# Side-chain changes in a nanobody directed at a DUF59 protein

The target was a DUF59 domain-containing protein from Lactobacillales, possibly represented by just one domain.

Target sequence: MSDSLNELPTEQQIMNERILEQLELVIDPELGIDIVNLGLVYQVEYREQNIAYVLMTLTTPACPLADIIFDEVDKAVKSLEEVDEVELELSFYPPWQPDRMSRYARIALGFSG

Starting nanobody (VHH): QVQLVQSGGGLVQAGGSLRLSCAASVRIDHGYEFGWYRQAPGKQRELVADINSFGRIIYADSGKGRFTISRDNAKNTVYLQMNRLKPEDTAVYYCHAENVLEPYDEAWGQGTQVTVSS

Folding the sequences together gives this model.
């Protein structure tokens, strides 16, 4: 049976969700909102050899808080026992735009939603 | 593309309760954020409640303390429980979903009329 609503999630799907949940704990220290809801996370992928891949961006290439955010990403994702290493890739393509923020983030920052 | 089908609603006397339902066509535990909105005649659509993929909730002041948003990931369904309804709550209620990793993957439900008589 191939109804997607009735299929059990794969191990990779389960782990991708858990990685994303940990990334919601990583708060942008200037905005006070997590990096997932700010739309900074482009992709997560649990890979062989217990590697968690994270593709993300920053609101600007010159973000002075980047190293803090990267360290918190590494710590948060490595809190999962199934993750031995985090491969963090930074990309500014496509450029981040405010419309990538979730509705939750727009409301929290006082934008009309 | 996610599709949303709403149910519930109807006519109720002031002080009454209704539960609105919004069923999604895909698994909703994969980074989807949901919201309930309403639009009264001649007014702009306004947020009522929002729930993110991890259960963090925001309520608009208009329904705070009376309305409860919830999600049942096993049923791929989001609910709005509306208690102590007032005539001012009369509106068409819409659910909205968006994927936080794929912003083009969003949808609105078809709308459900709620009418609260005095």
């Amino acid at each position: 049976m191939s109804d997607s609503l009735n299929e059990l999630p794969t191990e990779q799907q389960i782990m991708n969700e858990r990685i994303l949940e940990q990334l919601e704990l990583v708060i942008d220290p200037e905005l006070g909102i997590d990096i997932v809801n700010l739309g900074l996370v482009y992709q997560v992928e649990y890979r062989e050899q217990n590697i968690a891949y994270v593709l993300m961006t920053l609101t600007t290439p010159a973000c002075p808080l980047a190293d803090i955010i990267f360290d918190e990403v590494d710590k948060a994702v490595k809190s999962l026992e199934e993750v031995d290493e985090v491969e963090l890739e930074l990309s500014f393509y496509p450029p981040w735009q405010p419309d990538r923020m979730s509705r939750y983030a727009r409301i929290a920052l006082g934008f009309s939603g | 593309q996610v599709q949303l089908v709403q149910s519930g609603g109807g006519l109720v006397q002031a002080g009454g309760s209704l539960r609105l339902s919004c069923a999604a066509s895909v698994r909703i535990d994969h980074g989807y954020e949901f919201g309930w909105y309403r639009q009264a005649p001649g007014k702009q659509r306004e947020l009522v409640a929002d729930i993110n993929s991890f259960g963090r909730i925001i309520y608009a002041d208009s329904g705070k303390g009376r309305f409860t948003i919830s999600r049942d990931n096993a049923k791929n369904t989001v609910y709005l429980q509306m208690n102590r309804l007032k005539p001012e709550d009369t509106a068409v209620y819409y659910c909205h979903a968006e994927n936080v990793l794929e912003p083009y993957d969003e949808a609105w439900g078809q709308g459900t009329q709620v009418t609260v008589s005095s």

Numbering is sequential along each chain, not an antibody scheme. The site included an acidic helical stretch (target E17, E21 and E24), nonpolar L20, V36 and V41, and a later helix bearing R103, Y104 and I107. All structures and binding effects described here came from computation rather than measurement.

Each candidate was made from, and compared with, the best design so far, called the template. Changes were carried forward only where stated.

## D50->T + F54->I

Following D50->T + F54->I in CDR2, the complex showed impaired predicted binding. Binder D50 had grazed target R103 and Y104, while F54 had rested against target E21 and E24. The candidate could not be placed reliably, so neither the lost charge nor the lost ring could be blamed.

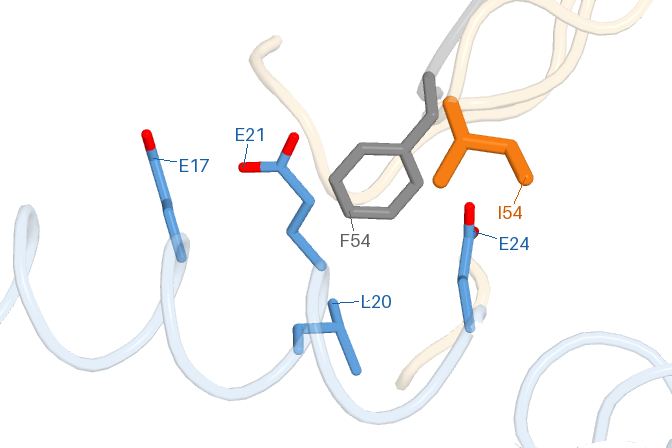
Binder F54->I, laid onto the earlier design's pose, near target E17, L20, E21 and E24, with the old side chain gray, the new orange and target residues blue. These views use one predicted model apiece and draw its polar contacts as dashes; the discussion ignores those that don't recur across predictions.

## F54->V

F54->V on the binder left predicted binding about level with the template. Valine's position was uncertain, but the result suggested that the aromatic ring had gained little from lying against target E21 and E24.

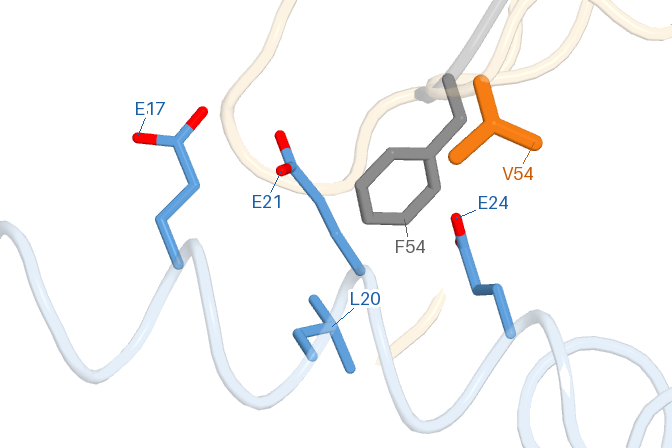
Binder F54->V beside target E17, L20, E21 and E24.

## L101->P

The L101->P candidate was predicted to be a worse binder than the template. This CDR3 leucine had covered target L20 and V41. Proline offers less nonpolar reach and constrains the backbone; either might have mattered, but no dependable pose emerged.

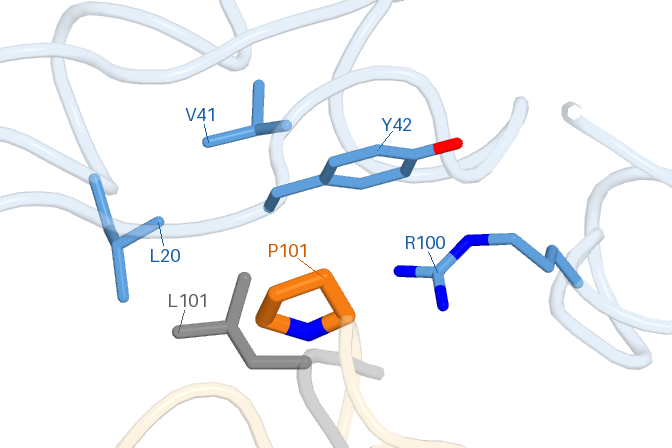
Binder L101->P with target L20, V41, Y42 and R100.

## H30->R

Following H30->R in CDR1, modelled binding was essentially unchanged. Histidine had lain against target E17 and hydrogen-bonded to it. Arginine could in principle pair with that glutamate, but its contacts remained unresolved.

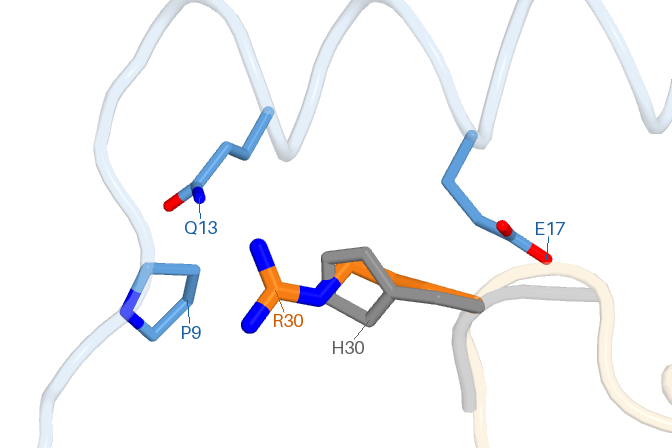
Binder H30->R near target P9, Q13 and E17.

## F54->N

F54->N raised predicted binding, and the candidate became the template. Where phenylalanine had pressed on target E21 and E24, asparagine only brushed target E24, D34 and N37. Binder H30 gained a hydrogen bond to target E24, although binder E33 lost its bond to target S102 and its packing on target Y104. A small amide plausibly suited these polar surroundings better than a hydrophobic group.

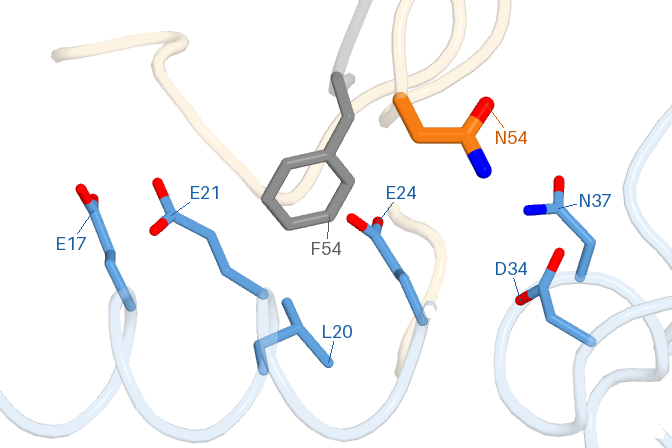
Binder F54->N among target E17, L20, E21, E24, D34 and N37.

## R27->K + Y104->F

The candidate carrying R27->K + Y104->F was predicted to bind less well than the template. In CDR1, arginine had packed against target P9 and formed a salt bridge with E17; lysine scarcely reached target L5 and E17. In CDR3, phenylalanine stayed against target D99 but lacked the tyrosine's hydrogen bond to it. Either polar loss may have outweighed gains elsewhere, including a salt bridge from binder E106 to target R103.

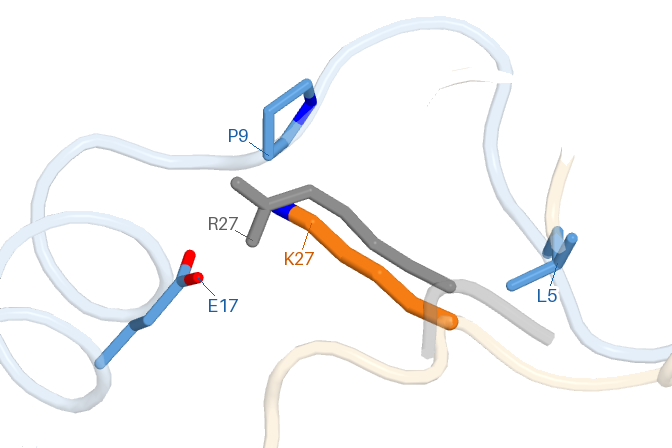
Binder R27->K with target L5, P9 and E17.

## N52->T + R56->L

Following N52->T + R56->L in CDR2, predicted binding improved greatly, and both changes entered the template. Threonine retained asparagine's contact with target Y104 and added packing on target N37. Leucine gave up arginine's hydrogen bond to that tyrosine but still lay against it. Binder N54 now packed on target E24 and hydrogen-bonded to D34. Compact side chains may have seated the loop better, although their separate contributions were unknown.

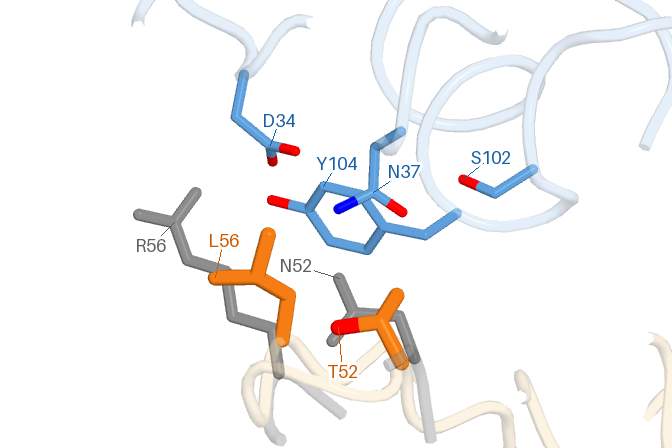
Binder N52->T + R56->L with target D34, N37, S102 and Y104.

## D29->L + P103->K

D29->L + P103->K increased computed binding, and the pair was carried forward. The CDR1 aspartate had sat against the like-charged target E17, whereas leucine made no lasting contact. In CDR3, proline had only grazed target R100, while lysine packed on both D99 and R100. Binder I28 also settled against target Q13 and E17. Relief of repulsion, the lysine's reach, or both could have accounted for the gain.

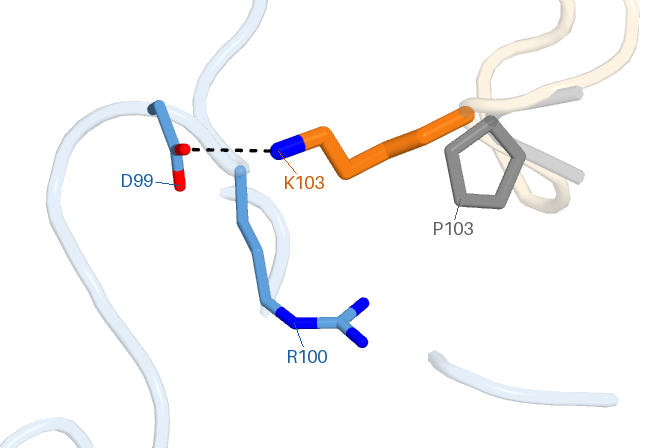
Binder P103->K beside target D99 and R100.

## I58->L

The I58->L candidate was predicted to bind about as well as the template. Both isomers covered target Y104 and I107 from CDR2, suggesting that this nonpolar patch tolerated either branching pattern. Binder I28 lost its packing on target Q13 and E17 without evident cost.

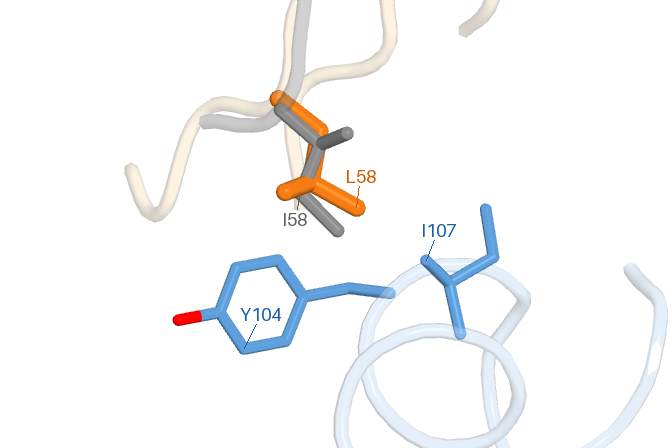
Binder I58->L with target Y104 and I107.

## E33->S + L56->R

Following E33->S + L56->R, predicted binding was severely impaired. The CDR1 glutamate had packed on target S102 and R103 and hydrogen-bonded to the backbone of R103 and Y104; the shorter serine held none of these contacts. Arginine, like leucine, rested on target Y104. Losing the backbone anchor was a likely cause, but the restored arginine may also have contributed.

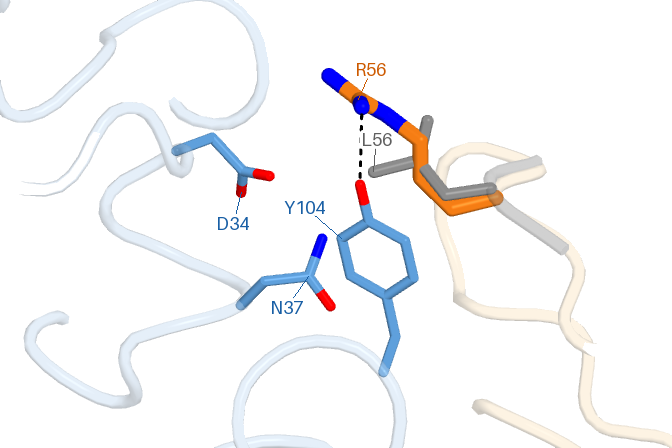
Binder L56->R near target D34, N37 and Y104.

## V26->R + D50->Y

V26->R + D50->Y lowered modelled binding sharply. In CDR1, valine had brushed target L5, and arginine found no stable partner. Tyrosine replaced aspartate against target R103, removing a complementary charge and adding bulk. Binder E33 lost its bond to that arginine's backbone, and binder I28 left target Q13 and E17. Crowding near target R103 was a possible explanation, although neither change was isolated.

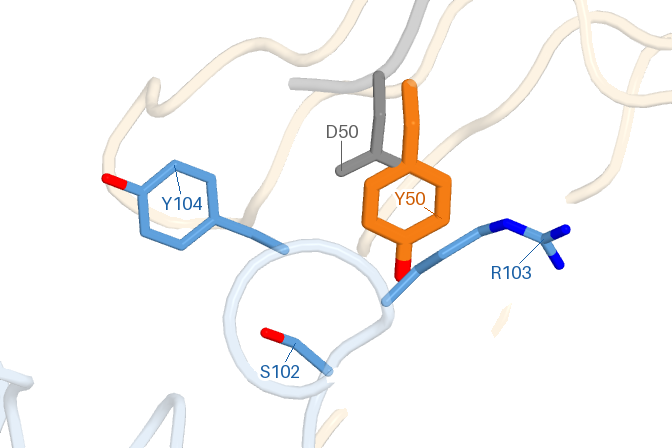
Binder D50->Y with target S102, R103 and Y104.

## H30->R + Y104->S

The H30->R + Y104->S candidate roughly matched the template in predicted binding. Histidine had touched target E17 and E21 and hydrogen-bonded to E24. Arginine kept the E21 contact and made a salt bridge with E24, but no longer packed on E17, perhaps an even exchange. At binder position 104, neither tyrosine nor serine engaged the target consistently.

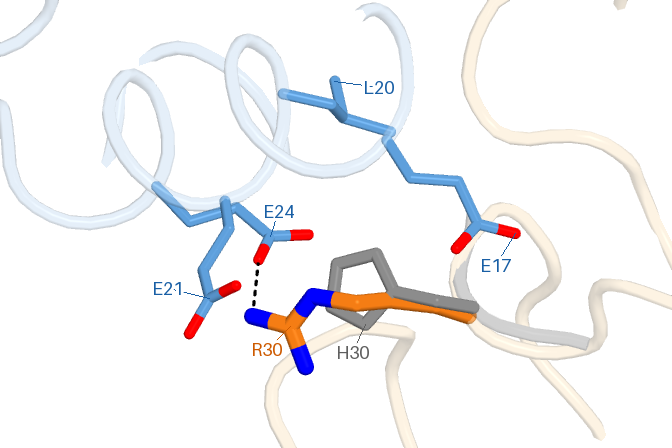
Binder H30->R beside target E17, L20, E21 and E24.

## H30->R + G31->S

Following H30->R + G31->S in CDR1, the complex showed weaker predicted binding. Arginine preserved histidine's packing on target E17 and E21 and replaced its hydrogen bond to E24 with a salt bridge. Serine, like glycine, only skimmed target L20. Binder I28 lost target Q13 and E17, but because I58->L had tolerated the same loss, the contacts did not readily explain the decline.

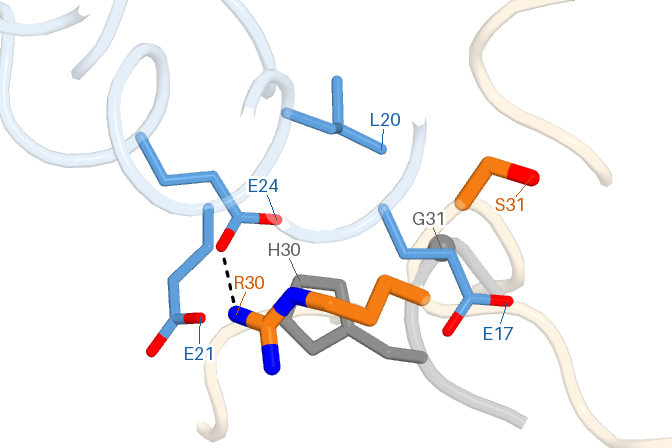
Binder H30->R + G31->S with target E17, L20, E21 and E24.

## L56->G + I57->T

L56->G + I57->T in CDR2 reduced predicted binding substantially. Glycine left target Y104 largely without the cover leucine had provided, while position 57 remained marginal to that ring with either residue. Binder N54 lost its hydrogen bond to target D34, and binder I28 again lost its Q13 and E17 contacts. Reduced packing and a looser loop were plausible causes.

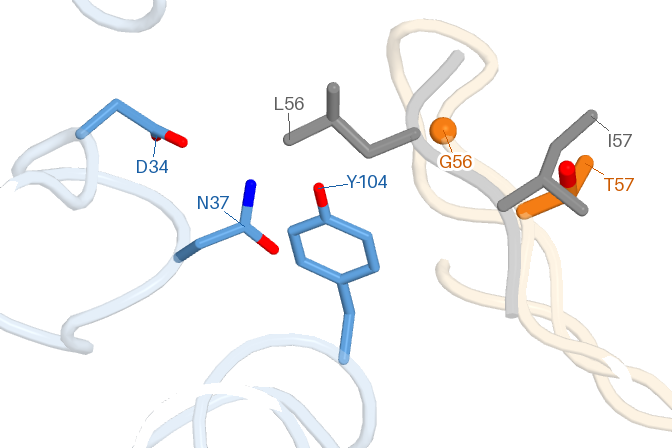
Binder L56->G + I57->T near target D34, N37 and Y104.

## D50->E + I58->L

The D50->E + I58->L candidate was a poorer predicted binder than the template. Glutamate, like aspartate, lay against target R103; leucine kept target I107 but traded Y104 for R103. Binder E33 lost both its packing and its backbone bond at that arginine. Since I58->L alone had been neutral, the longer acid probably disturbed this arrangement, by itself or together with leucine.

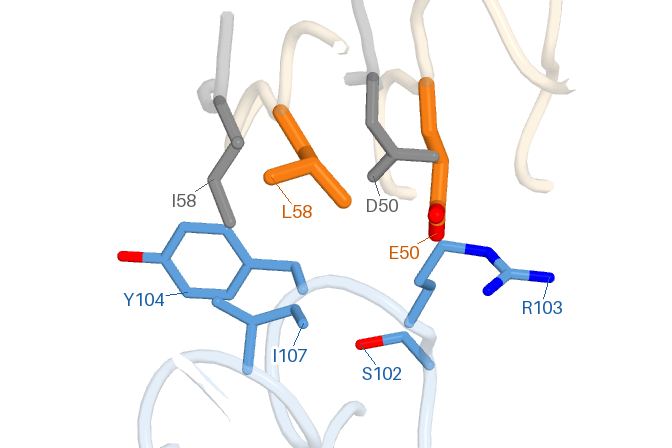
Binder D50->E + I58->L with target S102, R103, Y104 and I107.

## V26->L + L101->M

Following V26->L + L101->M, computed binding was much the same. Position 26 lost its faint contact with target L5. Methionine extended the CDR3 leucine's packing on target V41 to include L20 and Q43. A flexible nonpolar side chain thus appeared acceptable here, although broader contact brought no net advantage.

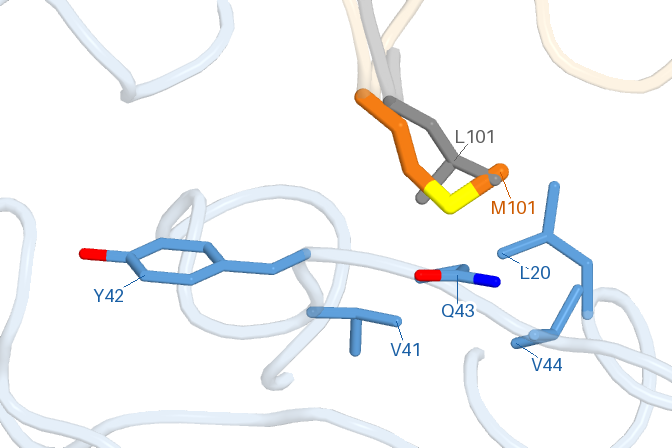
Binder L101->M beside target L20, V41, Y42, Q43 and V44.

## G31->S

G31->S alone left predicted binding about where it was. Both residues sat at the fringe of target L20. Serine and H30->R had therefore each been tolerated separately, suggesting that their earlier joint cost depended on the combination.

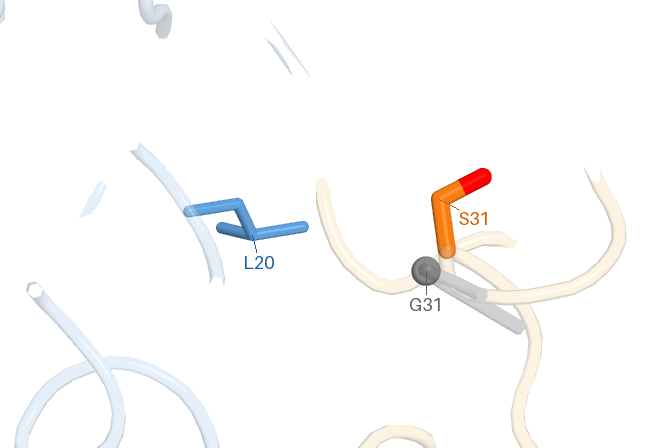
Binder G31->S near target L20.

## T52->I + V100->R

The T52->I + V100->R candidate was predicted to bind far worse than the template. Isoleucine kept threonine's contact with target Y104 but not N37. In CDR3, valine had fitted against target L20 and V36; arginine kept V36, left L20, touched S102 and hydrogen-bonded to the backbone of target R100. Binder N54 lost its bonds to target D34 and N37, and binder K103 left target R100. Extra bulk in CDR2, a charge on a nonpolar patch, or both may have been responsible.

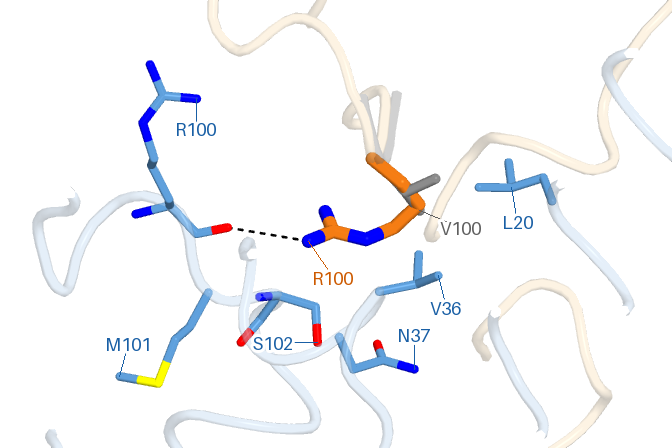
Binder V100->R with target L20, V36, N37, R100, M101 and S102.

## The resulting design and its target

The best design carried D29->L + N52->T + F54->N + R56->L + P103->K. It was predicted to bind far better than the starting nanobody, with a confidently modelled interface.

Final sequence: QVQLVQSGGGLVQAGGSLRLSCAASVRILHGYEFGWYRQAPGKQRELVADITSNGLIIYADSGKGRFTISRDNAKNTVYLQMNRLKPEDTAVYYCHAENVLEKYDEAWGQGTQVTVSS

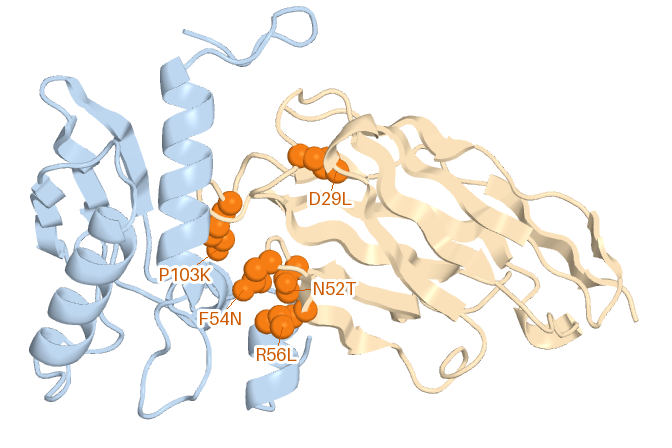
The final complex, with the target pale blue, the binder pale orange and side chains differing from the start shown as orange spheres.

Along the target's acidic stretch, the predictions favored polar partners: binder H30 and S53 bonded to target E24, and a small amide at binder 54 reached target D34 and N37. They also favored an uncharged residue at binder 29 and lysine at binder 103, beside target D99, although these were tested only together. Binder R27 and I28 covered target P9.

Around target R103 and Y104, the preferred arrangement combined backbone bonds from binder E33, a hydrogen bond from framework Y37, a short acid at binder 50 and compact threonine at 52. Aliphatic residues at binder 56 and 58 covered target Y104 and I107, while those at binder 100 and 101 covered target L20, V36 and V41. Leucine was tolerated at 58, as was methionine at 101.

The predictions argued against proline at binder 101. Less certainly, because the changes came in pairs, they disfavored shortening binder E33, replacing R27 or D50, glycine or arginine at 56, extra bulk at 52 and charge at 100. Additional contacts, even salt bridges, did not by themselves ensure better predicted binding.